# Reading a minibinder interface on a DUF2787 protein

The surface this binder covers has two main parts: the face of a helix lined with aromatic, aliphatic and polar side chains, and a neighbouring loop where two glycines lead into a phenylalanine and a histidine. It belongs to a DUF2787 domain-containing protein from Enterobacterales.

Target sequence: MNIIRQEGLSMPVSQELINIILAELSKKPPVKPNIRAVTLLFKDINYSAENGGFHPVEIRLITRNDEWYFDYITDFKYMGADPELEKEIDISWSQRYVFLSYAGDLPPGEGRDIFALWQRNFVHYHFLNIYTLTVMWES

Starting binder, 65 residues: MTRGDLLFLLYDYAQQNQLGVSEEEIRAYFDAVADEVDFDGAAEEFRRILASFKSSMLAIARARQ

Structure prediction before any mutation:
Amino acid sequence: MNIIRQEGLSMPVSQELINIILAELSKKPPVKPNIRAVTLLFKDINYSAENGGFHPVEIRLITRNDEWYFDYITDFKYMGADPELEKEIDISWSQRYVFLSYAGDLPPGEGRDIFALWQRNFVHYHFLNIYTLTVMWES
Amino acid sequence: MTRGDLLFLLYDYAQQNQLGVSEEEIRAYFDAVADEVDFDGAAEEFRRILASFKSSMLAIARARQ
């Protein structure tokens, strides 16, 4: 996997974030044949509703016609009085869908500035090595 | 990392960690430390800055009780 296509939304993924994904996937290659998807889960093991921490991030890629595509990028936050992890930001290229918890569903062309800022912060948090990463290949 | 990157990172960190401090308090911290930061430094330097930031903000929160 050398290129990840972004069809479905006009929500640019920065080259820095793409480089992180490619580097991490190369460290943890699949052991199964006929791979159809991969999910990267970035977790701060200390994150809790009580103490705070860094919100978990899930990135899923899918293969289509022998090419790799972004499926979604989602982060999660504990919400509610009996807190559960719920989607905070959800960018879905496959569903043509943009969600921000404080603003709701947005038209696909909106939210680019917020996503750009979110990406810059995520890239820095990855640089700080605060996440434990799980890579889940699907066949 | 730039000065602007670090300031936005402190805002985001405070929000994600629910530190309960104002933008003014965050900026005051940043203004006090930014000239001493090695912006070309390693990840360890910035993790230390975040830990110090968290401690300072929690001390402010405790003082309000």

The binder's helix 1 runs from the target's Arg120, past Asn121, His124 and Tyr125, to the loop at Gly53, Phe54 and His55. Its helix 3 rests against the target's Phe127 and Leu128.

All structures and binding outcomes here come from a prediction model, not from measurement. Each design makes one swap in the best binder so far, the incumbent, and is compared with it.

## The rim of the interface

Swapping the binder's Met1 to Ser sends computed binding down. Methionine packs on the target's His124, and with serine the model finds no reliable placement for the binder. A short polar side chain may cover the histidine ring poorly, but there are no new contacts to check.

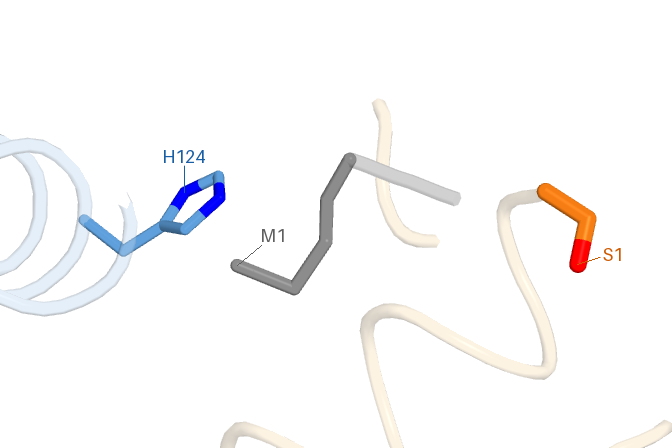
Met1 to Ser, overlaid on the earlier pose near the target's His124, with the old side chain gray, the new one orange and target residues blue. Here and below, any dashes link polar atoms that lie close in one sampled model; the discussion ignores those that don't recur across predictions.

Computed binding goes down when the binder's Arg47 changes to Tyr. Arginine lies against the target's Leu128 and hydrogen bonds to its backbone. A stiff ring may be unable to do both, though the uncertain pose leaves this untested.

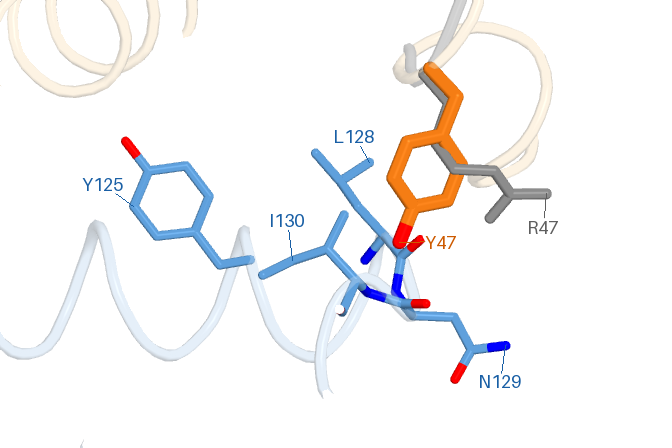
Arg47 to Tyr, overlaid on the earlier pose beside the target's Tyr125, Leu128, Asn129 and Ile130.

With Gln15 to Arg, on the binder's helix 1, computed binding goes up sharply. Glutamine has no consistent partner, whereas arginine forms a salt bridge with Glu88 on a target strand. Its length and positive charge probably bring that carboxylate within reach. This design becomes the incumbent.

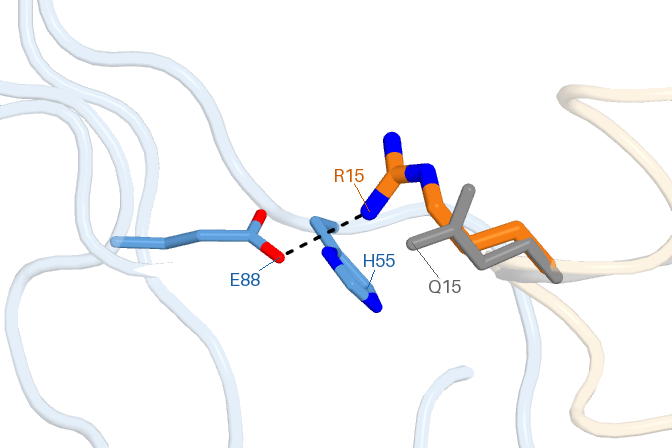
Gln15 to Arg, with the target's His55 and Glu88.

## Along the target's helix

Changing the binder's Leu9 to Ile takes computed binding far down. Leucine touches the target's Asn121, His124 and Tyr125, while isoleucine keeps only the last two. Binder residues 8, 12 and 13 also lose contacts, despite gains for 50 and 54. Isoleucine branches closer to the backbone, which may unsettle the seating of helix 1.

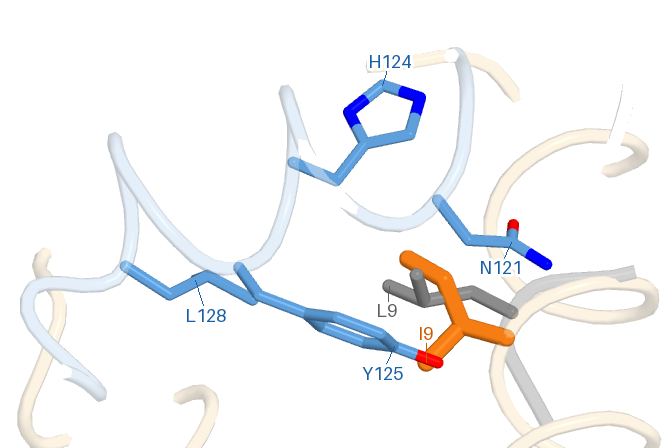
Leu9 to Ile among the target's Asn121, His124, Tyr125 and Leu128.

Next door, Phe8 to Asn makes computed binding go up. Both binder side chains touch the target's Leu117, so the contacts do not explain the gain, but a large aromatic ring seems unnecessary here. The incumbent now carries Asn8 and Arg15.

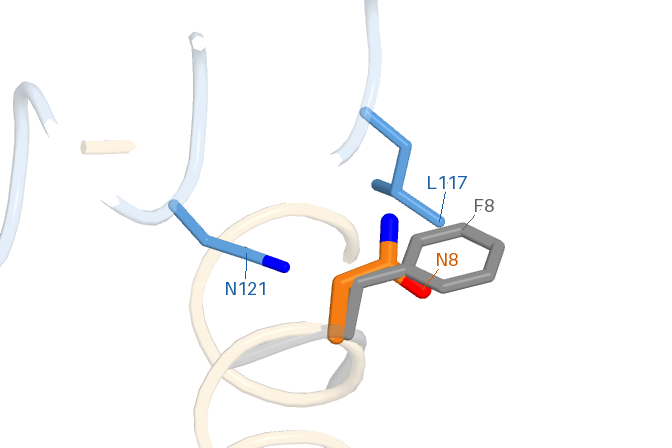
Phe8 to Asn, with the target's Leu117 and Asn121.

Ala43 to Pro, in the binder's helix 3, leaves computed binding about level. Either residue rests on the target's Leu128. Proline often disrupts helices but appears tolerated at this spot, and the incumbent keeps alanine.

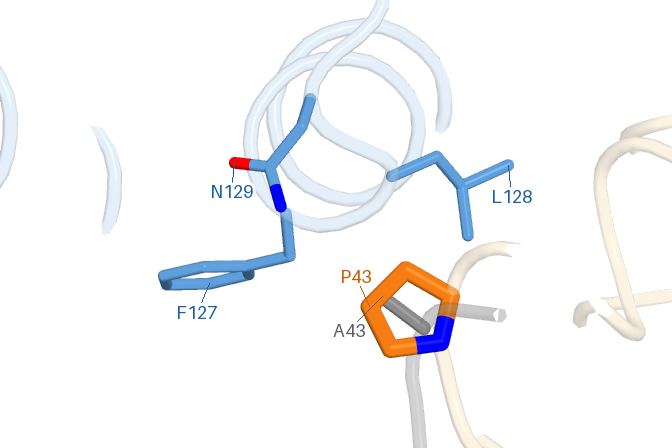
Ala43 to Pro near the target's Phe127, Leu128 and Asn129.

When the binder's Arg47 becomes Ile, computed binding goes down steeply. Isoleucine still touches the target's Leu128 but cannot donate arginine's hydrogen bond, and the bond from the binder's Tyr13 backbone to the target's Tyr125 also disappears. Taken with the tyrosine swap, this suggests that position 47 suits a long, flexible side chain with a polar tip.

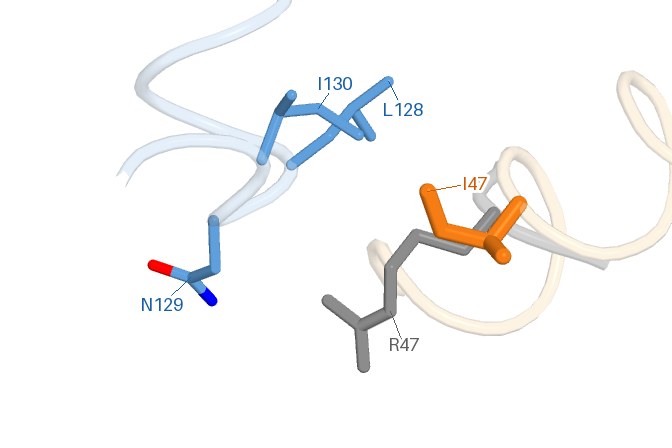
Arg47 to Ile beside the target's Leu128, Asn129 and Ile130.

The binder's Leu9 to Val brings computed binding down by a wide margin. Like isoleucine, valine keeps the target's His124 and Tyr125 but misses Asn121. The backbones of binder residues 9 and 13 both stop hydrogen bonding to Tyr125, and new bonds from Arg47 and Lys54 do not compensate. Both replacements branch at the beta carbon, so leucine's shape probably matters as well as its hydrophobicity.

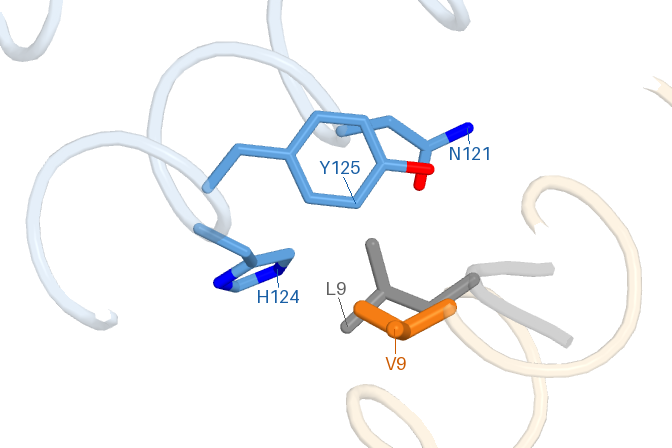
Leu9 to Val against the target's Asn121, His124 and Tyr125.

Computed binding goes a long way down with the binder's Asp12 to Asn. Both residues pack on the target's Asn121 and Tyr125 and hydrogen bond to the tyrosine, and the binder even gains contacts elsewhere. The contacts therefore offer no explanation. One possibility is that a charged carboxylate accepts that bond more strongly than a neutral amide.

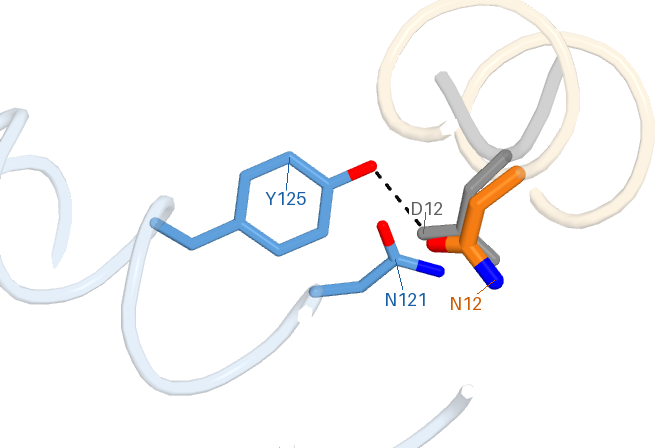
Asp12 to Asn, with the target's Asn121 and Tyr125.

## Where the target's helix and loop meet

Swap the binder's Tyr13 to Phe, and computed binding goes up. Either ring lies on the target's Phe54, and the backbone hydrogen bond to Tyr125 persists. The contacts are unchanged, but removing a hydroxyl that has no target partner may make the ring easier to bury. Phe13 joins the incumbent.

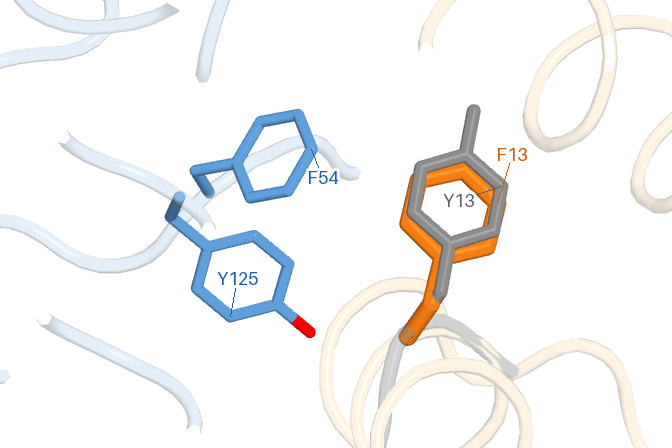
Tyr13 to Phe, with the target's Phe54 and Tyr125.

Ala43 to Pro, tried on this incumbent, again moves computed binding neither up nor down appreciably. The contact with the target's Leu128 remains, so either compact side chain seems adequate. Alanine stays.

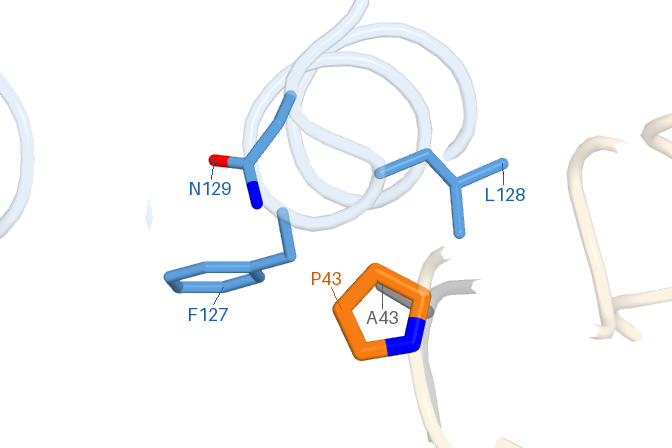
Ala43 to Pro, shown with the target's Phe127, Leu128 and Asn129.

For the binder's Phe13 to Met, computed binding holds roughly steady. Methionine still covers the target's Phe54. The backbone bond to Tyr125 goes, while the binder's Lys54 gains one to the backbone of the target's Asn51. Nonpolar bulk may count for more than aromaticity here, and Phe13 is retained.

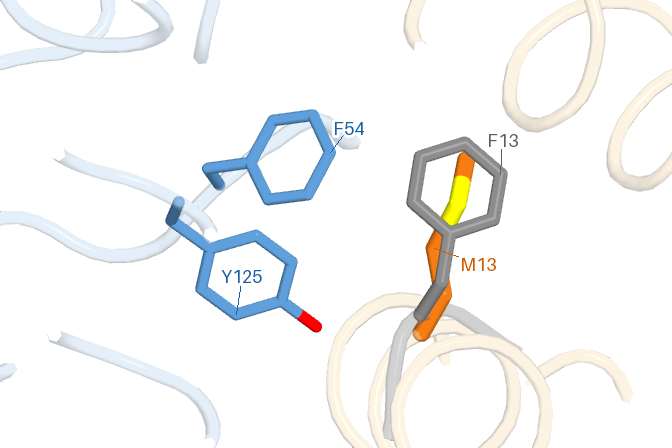
Phe13 to Met beside the target's Phe54 and Tyr125.

Turning the binder's Gln16 to His drives computed binding far down. Glutamine packs on the target's His55 and hydrogen bonds to it through both side chain and backbone. Histidine keeps the packing and the side-chain bond but loses the bond from its own backbone, and the binder's Asn17 stops packing on the target's Gly53. The rigid ring may fit this loop less closely than a flexible amide.

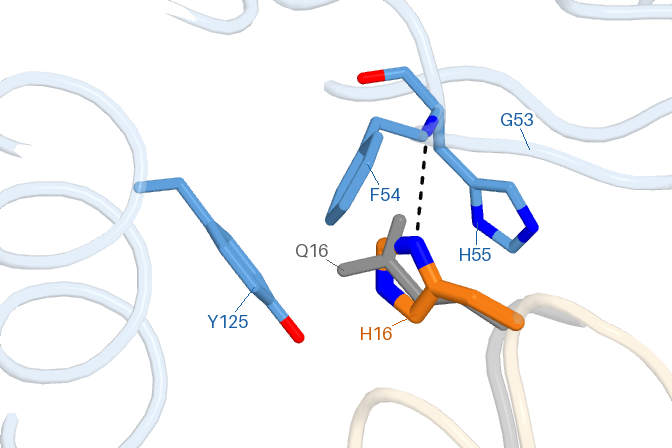
Gln16 to His, with the target's Gly53, Phe54, His55 and Tyr125.

Asp12 to Met in the binder sends computed binding sharply down. Methionine lacks the carboxylate that hydrogen bonds to the target's Tyr125, and no trustworthy pose emerges. Both swaps at this position remove a negative charge, which strengthens the inference that the charge matters.

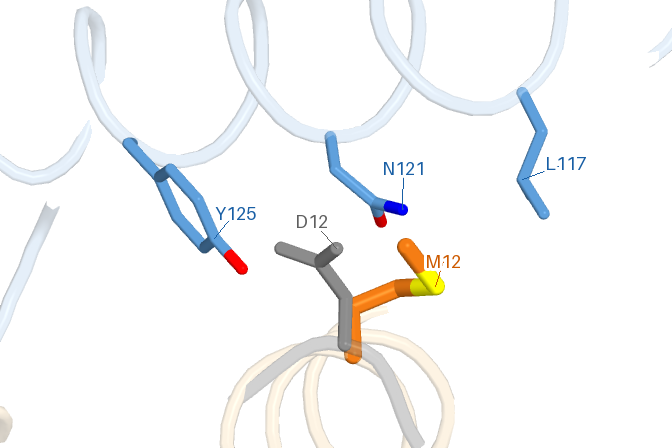
Asp12 to Met near the target's Leu117, Asn121 and Tyr125.

## The two ends of the footprint

Computed binding goes down heavily after the binder's Met1 changes to Leu. Leucine still touches the target's His124, but the binder's Phe13 and Arg47 lose their hydrogen bonds to the target's Tyr125 and Leu128, while its Phe46 and Leu50 gain packing. The cause is unclear, though the serine and leucine results both fit a preference for methionine's long, unbranched chain.

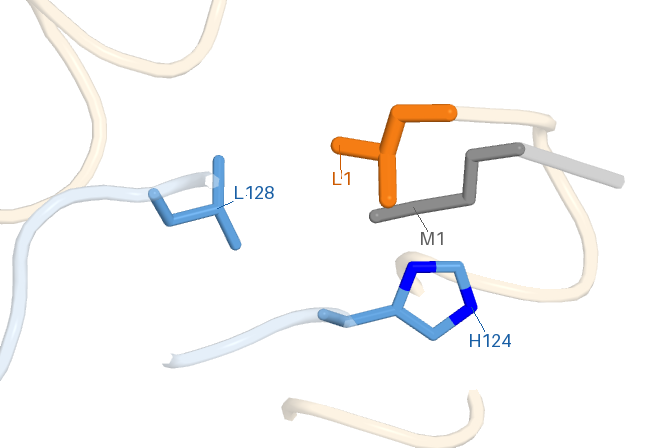
Met1 to Leu, with the target's His124 and Leu128.

With Lys54 to Pro in the binder's helix 3, computed binding goes far down. Lysine only grazes the target's Asn51, yet the proline design cannot be placed with confidence. Proline has no backbone NH to donate, so damage to the helix is a likelier cause than a lost contact.

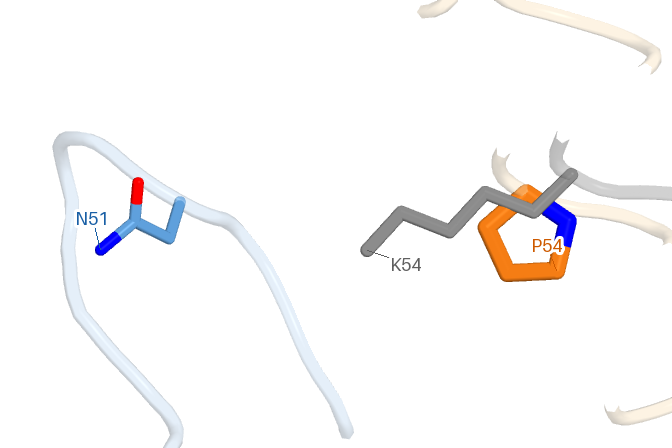
Lys54 to Pro, overlaid on the earlier pose near the target's Asn51.

The binder's Lys54 to Thr makes little difference to computed binding, and lysine stays. Threonine has no lasting contact with the target, which supports a backbone explanation for the proline result. Elsewhere, the binder's Leu9 and Phe46 gain contacts while Phe13 and Arg47 lose their hydrogen bonds, so losing those two bonds is not always costly.

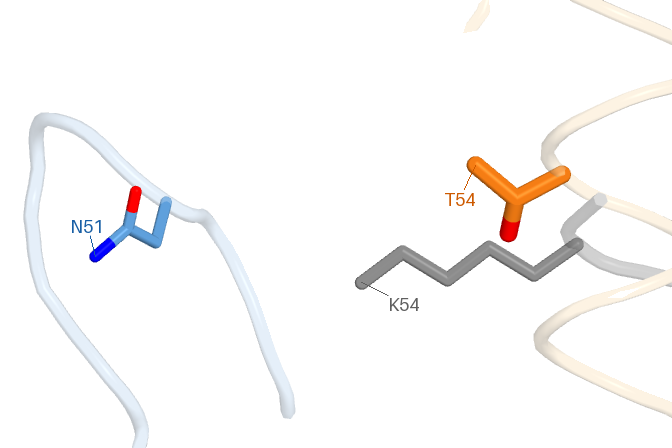
Lys54 to Thr, with the target's Asn51.

Computed binding is essentially unchanged by the binder's Asn8 to Asp. Both touch the target's Leu117, and the added charge forms no salt bridge. Either small polar residue seems to serve, and the incumbent keeps asparagine.

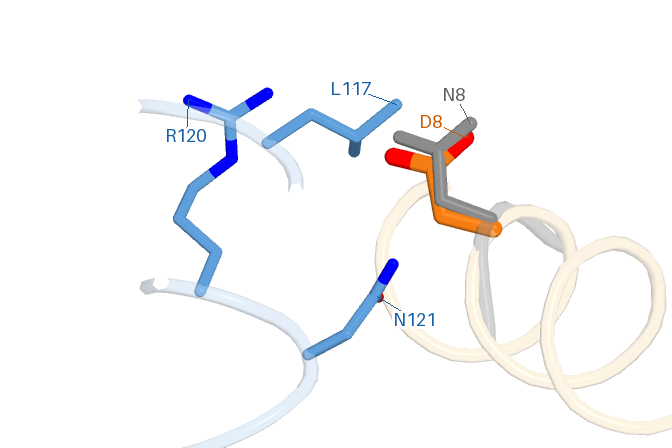
Asn8 to Asp near the target's Leu117, Arg120 and Asn121.

Changing the binder's Asn17 to Phe makes computed binding go up. Asparagine touches the target's Gly53 and hydrogen bonds to its backbone, while phenylalanine gives up that bond and spreads over both Gly53 and Phe54. Glycine leaves room for a ring, and the extra nonpolar contact plausibly outweighs the lost bond. The binder's Leu9 also gains a backbone bond to the target's Tyr125, and its Arg15 comes off the target's Tyr102. The swap is kept.

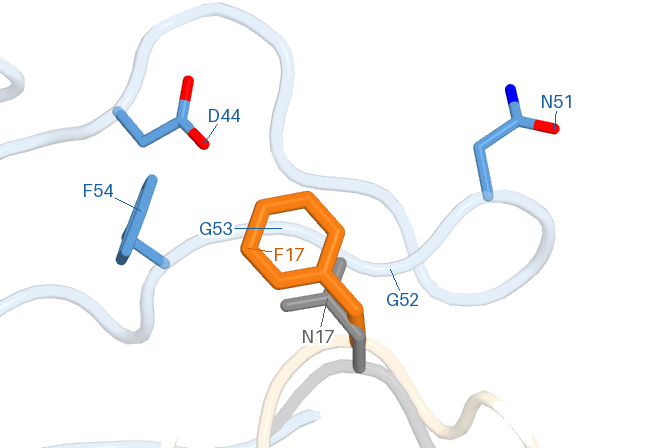
Asn17 to Phe, with the target's Asp44, Asn51, Gly52, Gly53 and Phe54.

## The whole interface

The best design combines Phe8 to Asn, Tyr13 to Phe, Gln15 to Arg and Asn17 to Phe. Its computed binding is far above that of the starting binder, and its interface is predicted with confidence.

Final binder: MTRGDLLNLLYDFARQFQLGVSEEEIRAYFDAVADEVDFDGAAEEFRRILASFKSSMLAIARARQ

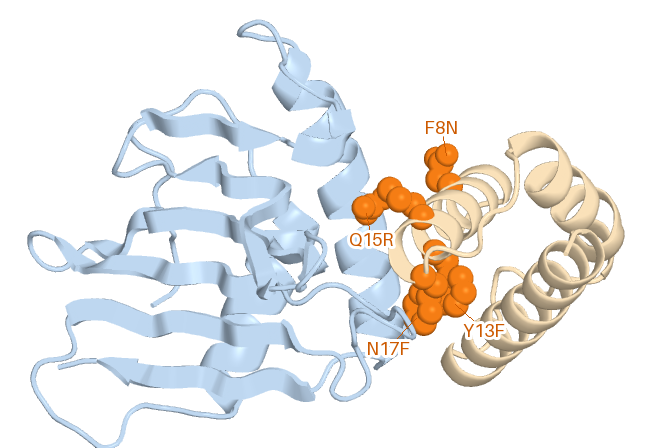
The final complex, with the target pale blue, the binder pale orange and side chains that differ from the start as orange spheres.

The predictions favor a binder whose helix 1 carries most of the interface. Against the target's Asn121, His124 and Tyr125, they prefer leucine at binder position 9 and aspartate at 12, with Met1 covering His124. The binder's Asp5 pairs with the target's Arg120, although no swap tests it. Position 8 does well with a small polar residue.

Around the target's loop, the predictions favor nonpolar bulk on Phe54, supplied by phenylalanine or methionine at binder position 13 and phenylalanine at 17. Glutamine at 16 suits the target's His55, and arginine at 15 reaches its Glu88. On helix 3, arginine at 47 and a compact residue at 43 suit the target's Leu128.

The swaps predicted to be costly are beta-branched residues at binder position 9, neutral residues at 12, histidine at 16, proline at 54, and the replacements tried for Met1 and Arg47. Several of these look conservative, so keeping a side chain's size or chemical class is no guarantee of keeping its computed binding.